# Fitting a minibinder to the strand edge of YjhB

An exposed β-strand edge poses a mixed chemical problem: its backbone offers hydrogen bonds, while the side chains around it vary in shape and charge. On the bacterial NUDIX-family ADP-ruling site of ADP-ribose pyrophosphatase YjhB, such an edge lies between a nonpolar sheet surface and a helix bearing basic residues. A 64-residue minibinder meets it with a helix, strands and loops.

Target sequence: MGCGPSPHLVAYFLLRDPADGAVLLVDHRLAGMWLPSGGHVEPGEHPADTVRRELREELGVTAVFAPPFGERPAFLTVTGTVGPPEQRHTDVSLWYVLSGRRDQRFTPDPVEFAGIRWWTPGEVDDAPAGTVEPHLGRMLTKLAATTP

Starting binder sequence: MTLKEGKKLLKKLKKKFMPELKNVKLKAERLYSKQFKAEIWRISGFSPKGFLLFEILIPVEEDN

The predicted pose of the binder on its target:
Amino acid sequence: MGCGPSPHLVAYFLLRDPADGAVLLVDHRLAGMWLPSGGHVEPGEHPADTVRRELREELGVTAVFAPPFGERPAFLTVTGTVGPPEQRHTDVSLWYVLSGRRDQRFTPDPVEFAGIRWWTPGEVDDAPAGTVEPHLGRMLTKLAATTP
Amino acid sequence: MTLKEGKKLLKKLKKKFMPELKNVKLKAERLYSKQFKAEIWRISGFSPKGFLLFEILIPVEEDN
């Protein structure tokens, strides 16, 4: 059955510090912006298991899914990639919220990241256009309203 | 992707990944995105109480 390019399924995760709602982002050189950590969901893999696998691989810690969403996605976004028309595809991203603290120790894979940084909601709102993932500000506003 | 296709995709994805959510209200806005340096459609889905549940950004291609 021939169709156009299939969407890519991505699981994003936000380690969120409940003290002020700050989230951990990664400096993604190819995208040219700060993104949540995550990765493509592999064939046969549940997206929550993608989060567990990618968090361990990328940051060296075990996932603790935060209430009230737990292992359900808190947000869903669809974004087309940029580039020549024949290379464009659509990313479907499922966003998970994990419990995090700034004093956690991470073992980031240096091949994967140019850097990691905690961003407060205020810093995200103040960032110049194109600095952070385009849905992130609206996501953080949603989390502030729904996560104590 | 067109606006109509985007709305259809969101409904399909909501059914697959967020089936517990009922009575979702869709809103579509055409706006300029500084990030894409182009006009986009932003299609958002809200709960009946107004919480944002999901969102698509669809670049409008220039007519050349």

Every structure and every verdict on binding here comes from prediction rather than measurement. Each trial alters the reference, meaning the best design so far, beginning with the starting binder.

## Trial 1: I to Y at position 56

In predicted binding, this change is a step backward. Binder I56, in strand 3, rests on target V78, whereas the tyrosine variant cannot be placed reliably. The ring may be too bulky here.

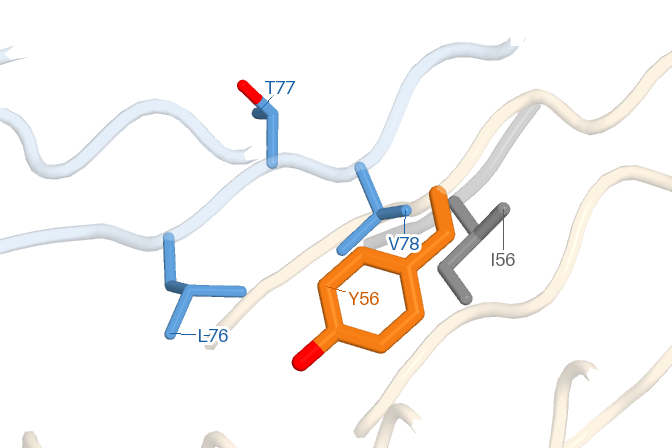
I to Y at position 56, with the old side chain gray, the new one orange, and target L76, T77 and V78 blue. Throughout, dashed lines are the polar contacts of just the one model drawn; some don't hold up in repeat predictions, and the text doesn't count them.

## Trial 2: L to V at position 53

With valine, the modelled complex appears far more stable, and it becomes the reference. Binder L53, in strand 3, only grazes target A74, F75, L76 and K142; V53 makes a backbone hydrogen bond with target L76. Better strand pairing may outweigh the contacts lost between binder M18 and target F75, and between binder E61 and target R88.

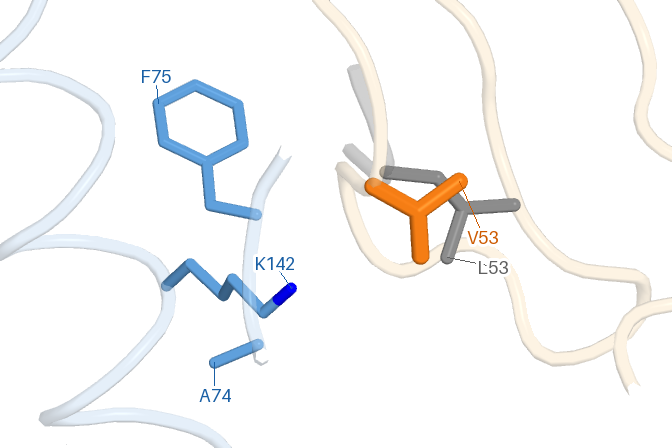
L to V at position 53, with target A74, F75 and K142.

## Trial 3: L to V at position 57

This variant is predicted to bind far more weakly than the reference. The strand 3 backbone still bonds to target V78 and G80, but where leucine touches target P134 and H135, valine reaches only H135. Binder L9 also leaves target V78. Leucine's extra length probably matters.

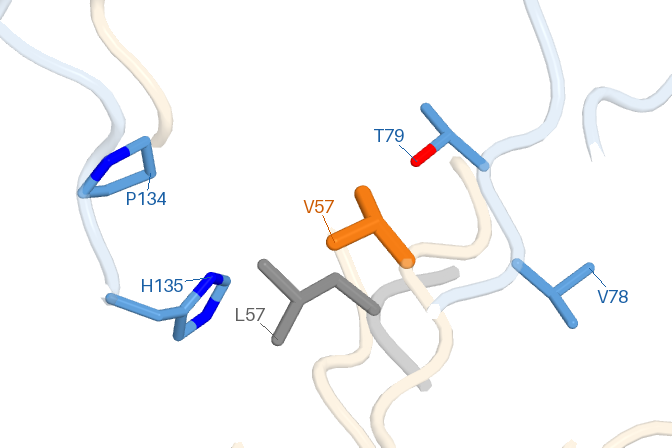
L to V at position 57, with target V78, T79, P134 and H135.

## Trial 4: F to K at position 17

For predicted binding, lysine is a large step backward. Binder F17, in helix 1, sits against target L9, P47, L76 and L94, and the variant has no dependable pose. Burying a charge in this nonpolar patch is probably costly.

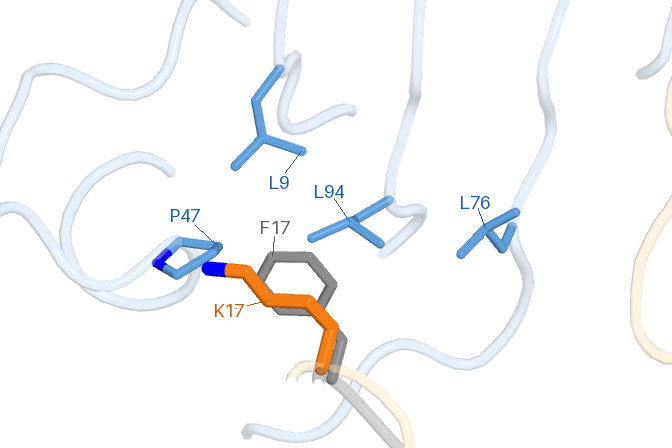
F to K at position 17, with target L9, P47, L76 and L94.

## Trial 5: F to I at position 17

Carrying isoleucine, the modelled complex appears about as stable as the reference, which stays. Binder I17 keeps target P47 and trades the ring's leucine partners for P73. Binder L13 moves from target L76 and V92 to L94, so repacking along the helix may compensate.

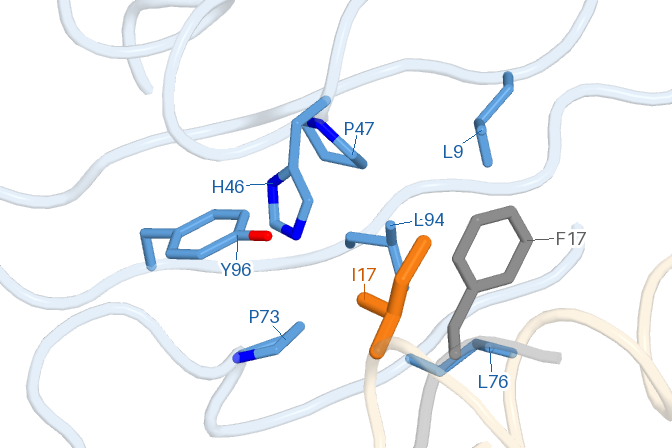
F to I at position 17, with target L9, P47, P73, L76 and L94.

## Trial 6: F to E at position 51

The glutamate variant is a stronger predicted binder and becomes the reference. Binder F51, in a loop, lies against target A145 and T146. E51 instead meets target K142 and forms a salt bridge, the likely source of the gain.

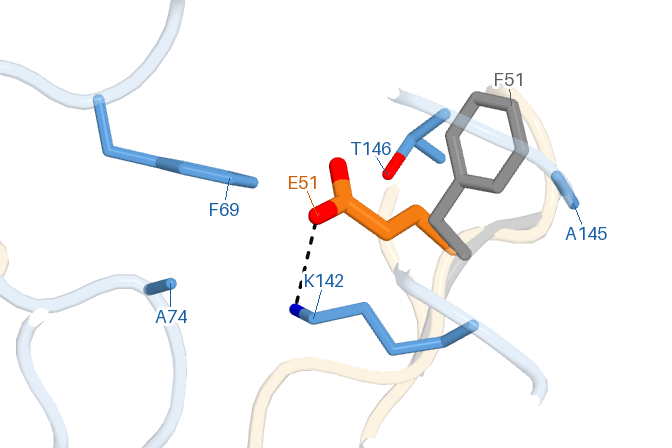
F to E at position 51, with target K142, A145 and T146.

## Trial 7: F to Y at position 54 and I to A at position 56

Together, these changes greatly improve predicted binding, and both enter the reference. The strand 3 positions keep their partners, target L76 for 54 and V78 for 56. Binder M1 gains target T90 and binder L10 gains target V78, while binder S44 loses its hydrogen bond to target R138. The helix may settle closer, but neither change can be credited alone.

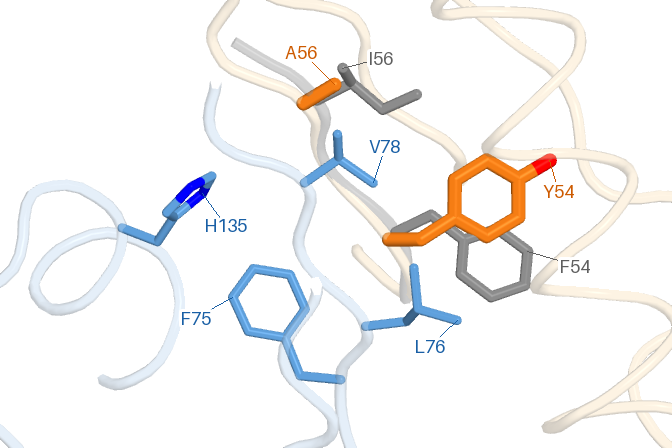
F to Y at position 54 and I to A at position 56, with target F75, L76, V78 and H135.

## Trial 8: A to Y at position 56

With tyrosine, the computed complex appears far less stable than the reference. Like alanine, it touches target V78, but binder L9 and L10 lose that residue and binder M1 loses target T90. The ring plausibly crowds the helix away, consistent with trial 1.

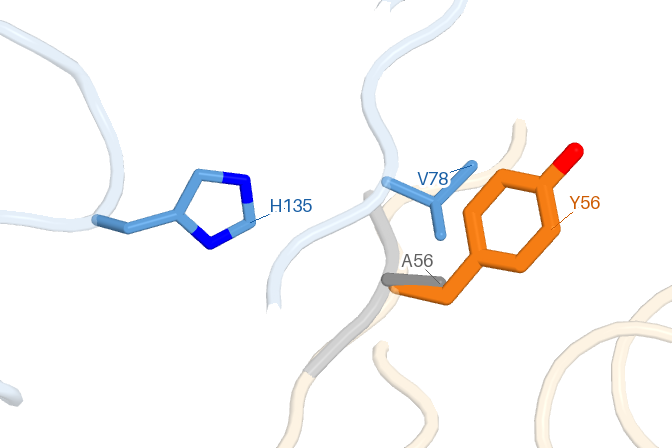
A to Y at position 56, with target V78 and H135.

## Trial 9: F to I at position 17

This variant is predicted to bind more weakly than the current reference. Binder residue 17 exchanges target L9, L76 and L94 for H46, P47 and P73, and binder L9 and L10 leave target V78. The same change is neutral in trial 5, suggesting that the present helix packing depends more on the ring.

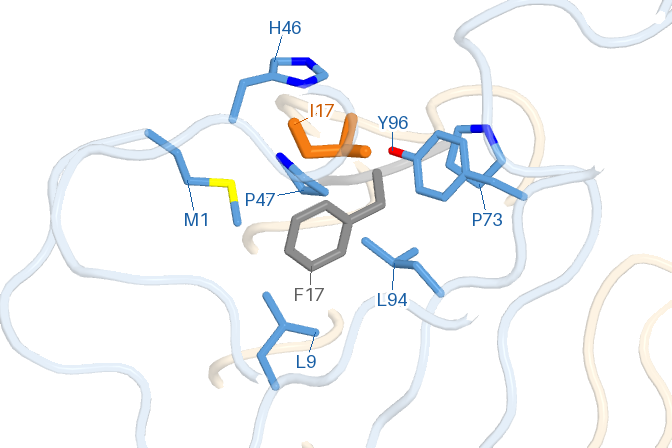
F to I at position 17, with target L9, H46, P47, P73 and L94.

## Trial 10: M to Q at position 1

In predicted binding, glutamine is a major setback. The binder's terminal M1 touches target T90, whereas Q1 finds no lasting partner. Binder L10 and F17 lose target V78 and L76 respectively, although other contacts form. Nonpolar methionine may hold this end of the helix in place.

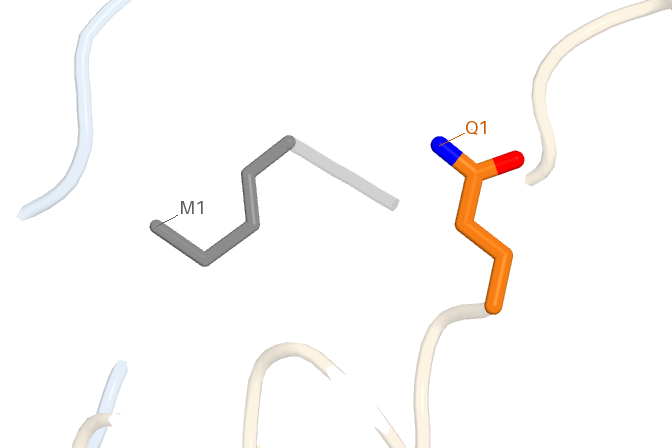
M to Q at position 1, with the old binder overlaid on the new pose and no target residue near enough to draw.

## Trial 11: V to L at position 53

With leucine restored, the modelled complex appears about as stable as the reference, which keeps valine. Both residues make the backbone bond to target L76. The gain in trial 2 may therefore reflect strand pairing that, in this background, no longer needs valine.

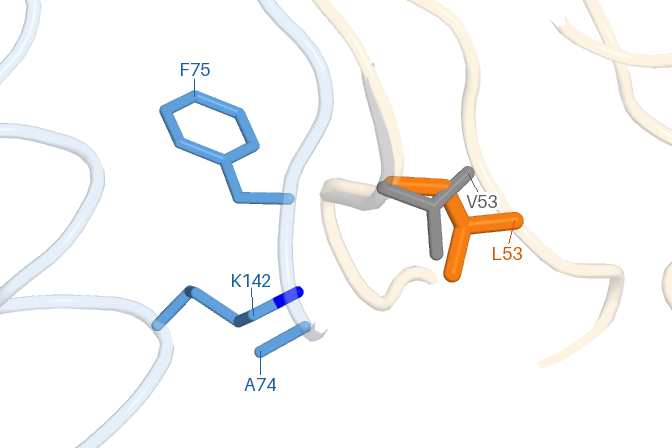
V to L at position 53, with target A74, F75 and K142.

## Trial 12: L to K at position 10 and F to W at position 17

This double variant is a far weaker predicted binder than the reference. In helix 1, binder K10 lacks leucine's contact with target V78, while W17 keeps target L94 but swaps L9 and L76 for H46 and P47. The new charge, the larger ring or both could be responsible.

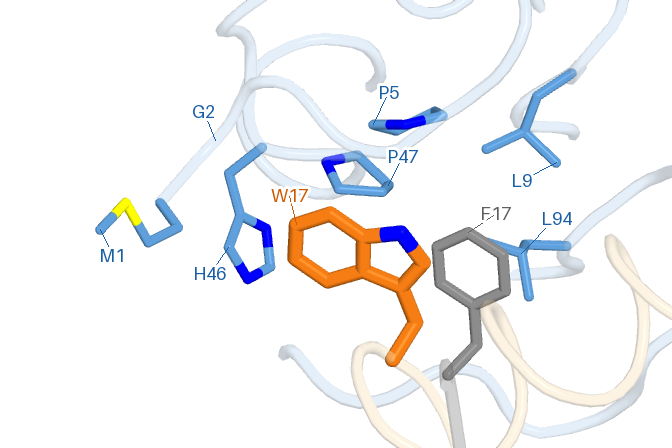
F to W at position 17, with target L9, H46, P47 and L94.

## Trial 13: E to F at position 55

Predicted binding takes a large step backward with phenylalanine. This strand 3 position keeps its backbone bonds and its packing against target F75, H135 and R138. It loses glutamate's hydrogen bond to H135 and salt bridge with R138, which packing apparently cannot replace.

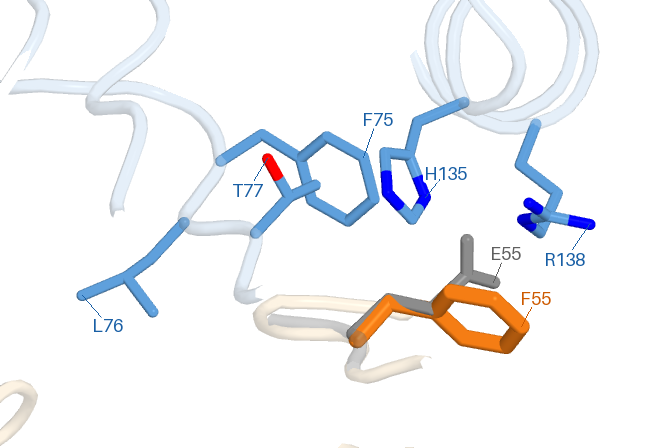
E to F at position 55, with target F75, H135 and R138.

## Trial 14: A to E at position 56

Carrying glutamate, the modelled complex appears far less stable than the reference. Position 56 still touches target V78, but binder L9, L13 and F17 lose target V78, L76 and L9 respectively. Added size and charge probably disturb this nonpolar junction.

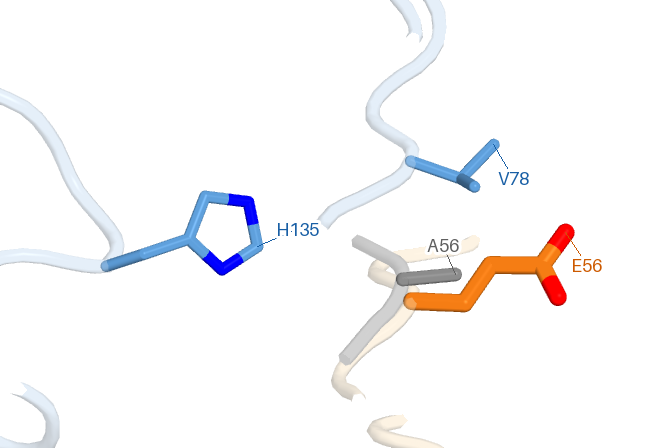
A to E at position 56, with target V78 and H135.

## Trial 15: E to L at position 55

The leucine variant is predicted to bind far more weakly than the reference. Like phenylalanine, it preserves local packing and backbone pairing but loses the polar bonds to target H135 and R138. Two differently shaped nonpolar residues faring alike point to the missing carboxylate.

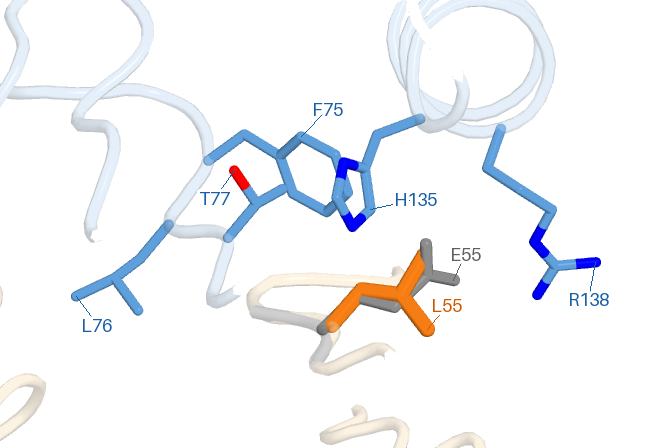
E to L at position 55, with target F75, H135 and R138.

## Trial 16: M to Q at position 18

For predicted binding, glutamine is a step down. Binder M18, in a loop, spans target P73, F75 and L76. Q18 retains only P73, adding a hydrogen bond to its backbone, and binder F17 loses target L76. The new bond seemingly does not repay the lost packing.

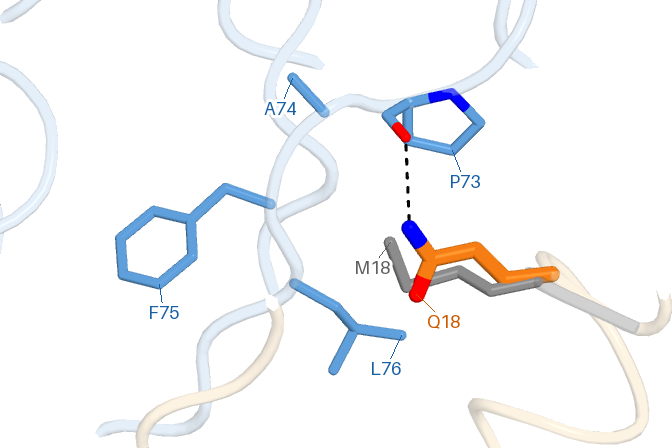
M to Q at position 18, with target P73, A74, F75 and L76.

## Trial 17: L to M at position 52

With methionine, the computed complex appears about as stable as the reference, so leucine stays. Either loop residue lies against target F75 and R138 and bonds through its backbone to target K142. Their similar size and nonpolar character may make them interchangeable.

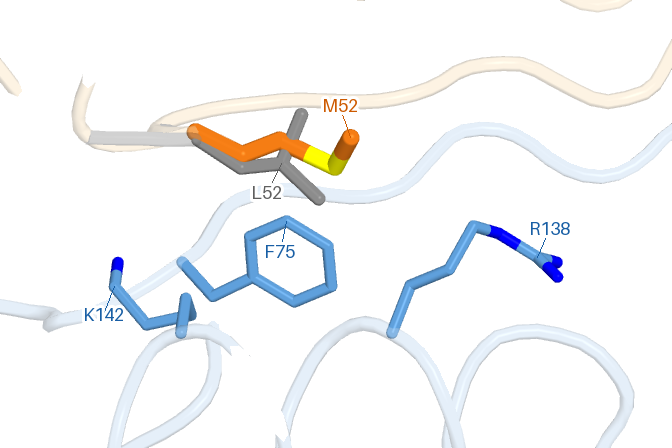
L to M at position 52, with target F75, R138 and K142.

## Trial 18: E to K at position 20

The lysine variant is essentially no different in predicted binding and is not carried forward. Binder E20, in a loop, forms a salt bridge with target R72; K20 has no persistent contact. The bridge may contribute little, or a regained hydrogen bond from binder S44 to target R138 may offset its loss.

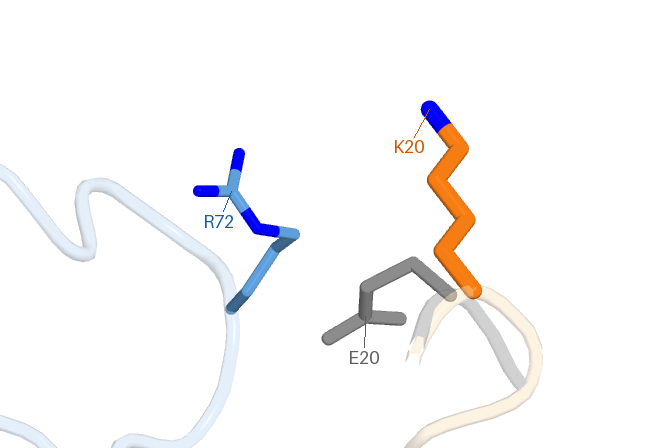
E to K at position 20, with target R72.

## The resulting design

The best design overall comes from trial 7 and is predicted to bind far better than the start, with a confidently modelled interface. It carries F to E at position 51, L to V at position 53, F to Y at position 54 and I to A at position 56.

Final binder sequence: MTLKEGKKLLKKLKKKFMPELKNVKLKAERLYSKQFKAEIWRISGFSPKGELVYEALIPVEEDN

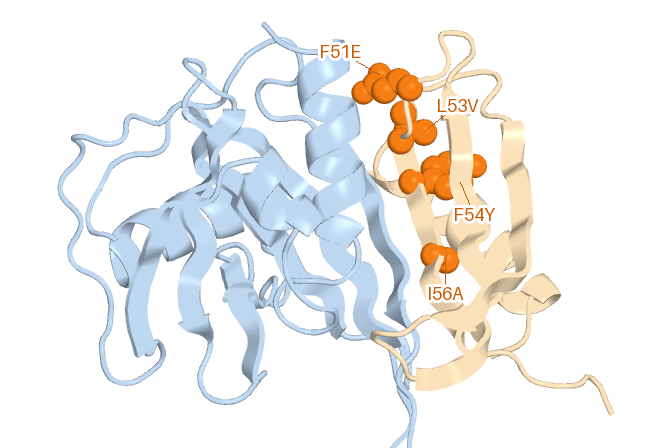
The whole final complex, with the target pale blue, the binder pale orange and side chains that differ from the start as orange spheres.

## What this target wants from a binder

The predictions favor a strand whose backbone at binder positions 53, 55 and 57 pairs with target L76, V78 and G80. Valine or leucine serves at 53 once that pairing is established, while 57 prefers leucine's reach. Binder Y54 and A56 are favored as a pair, and tyrosine or glutamate at 56 is best avoided.

Toward the target's basic helix, the predictions favor glutamates: binder E55 for target H135 and R138, and binder E51 for target K142. The nonpolar alternatives tried there fare worse. The salt bridge from binder E20, by contrast, appears dispensable, and binder position 52 accepts leucine or methionine.

Over the sheet, the models favor nonpolar packing from the binder's helix, with F17 against the target's leucines and methionines at binder positions 1 and 18. They disfavor glutamine in place of either methionine, lysine at 17, and K10 combined with W17. Isoleucine at 17 is tolerated in an earlier background, but the final design prefers phenylalanine.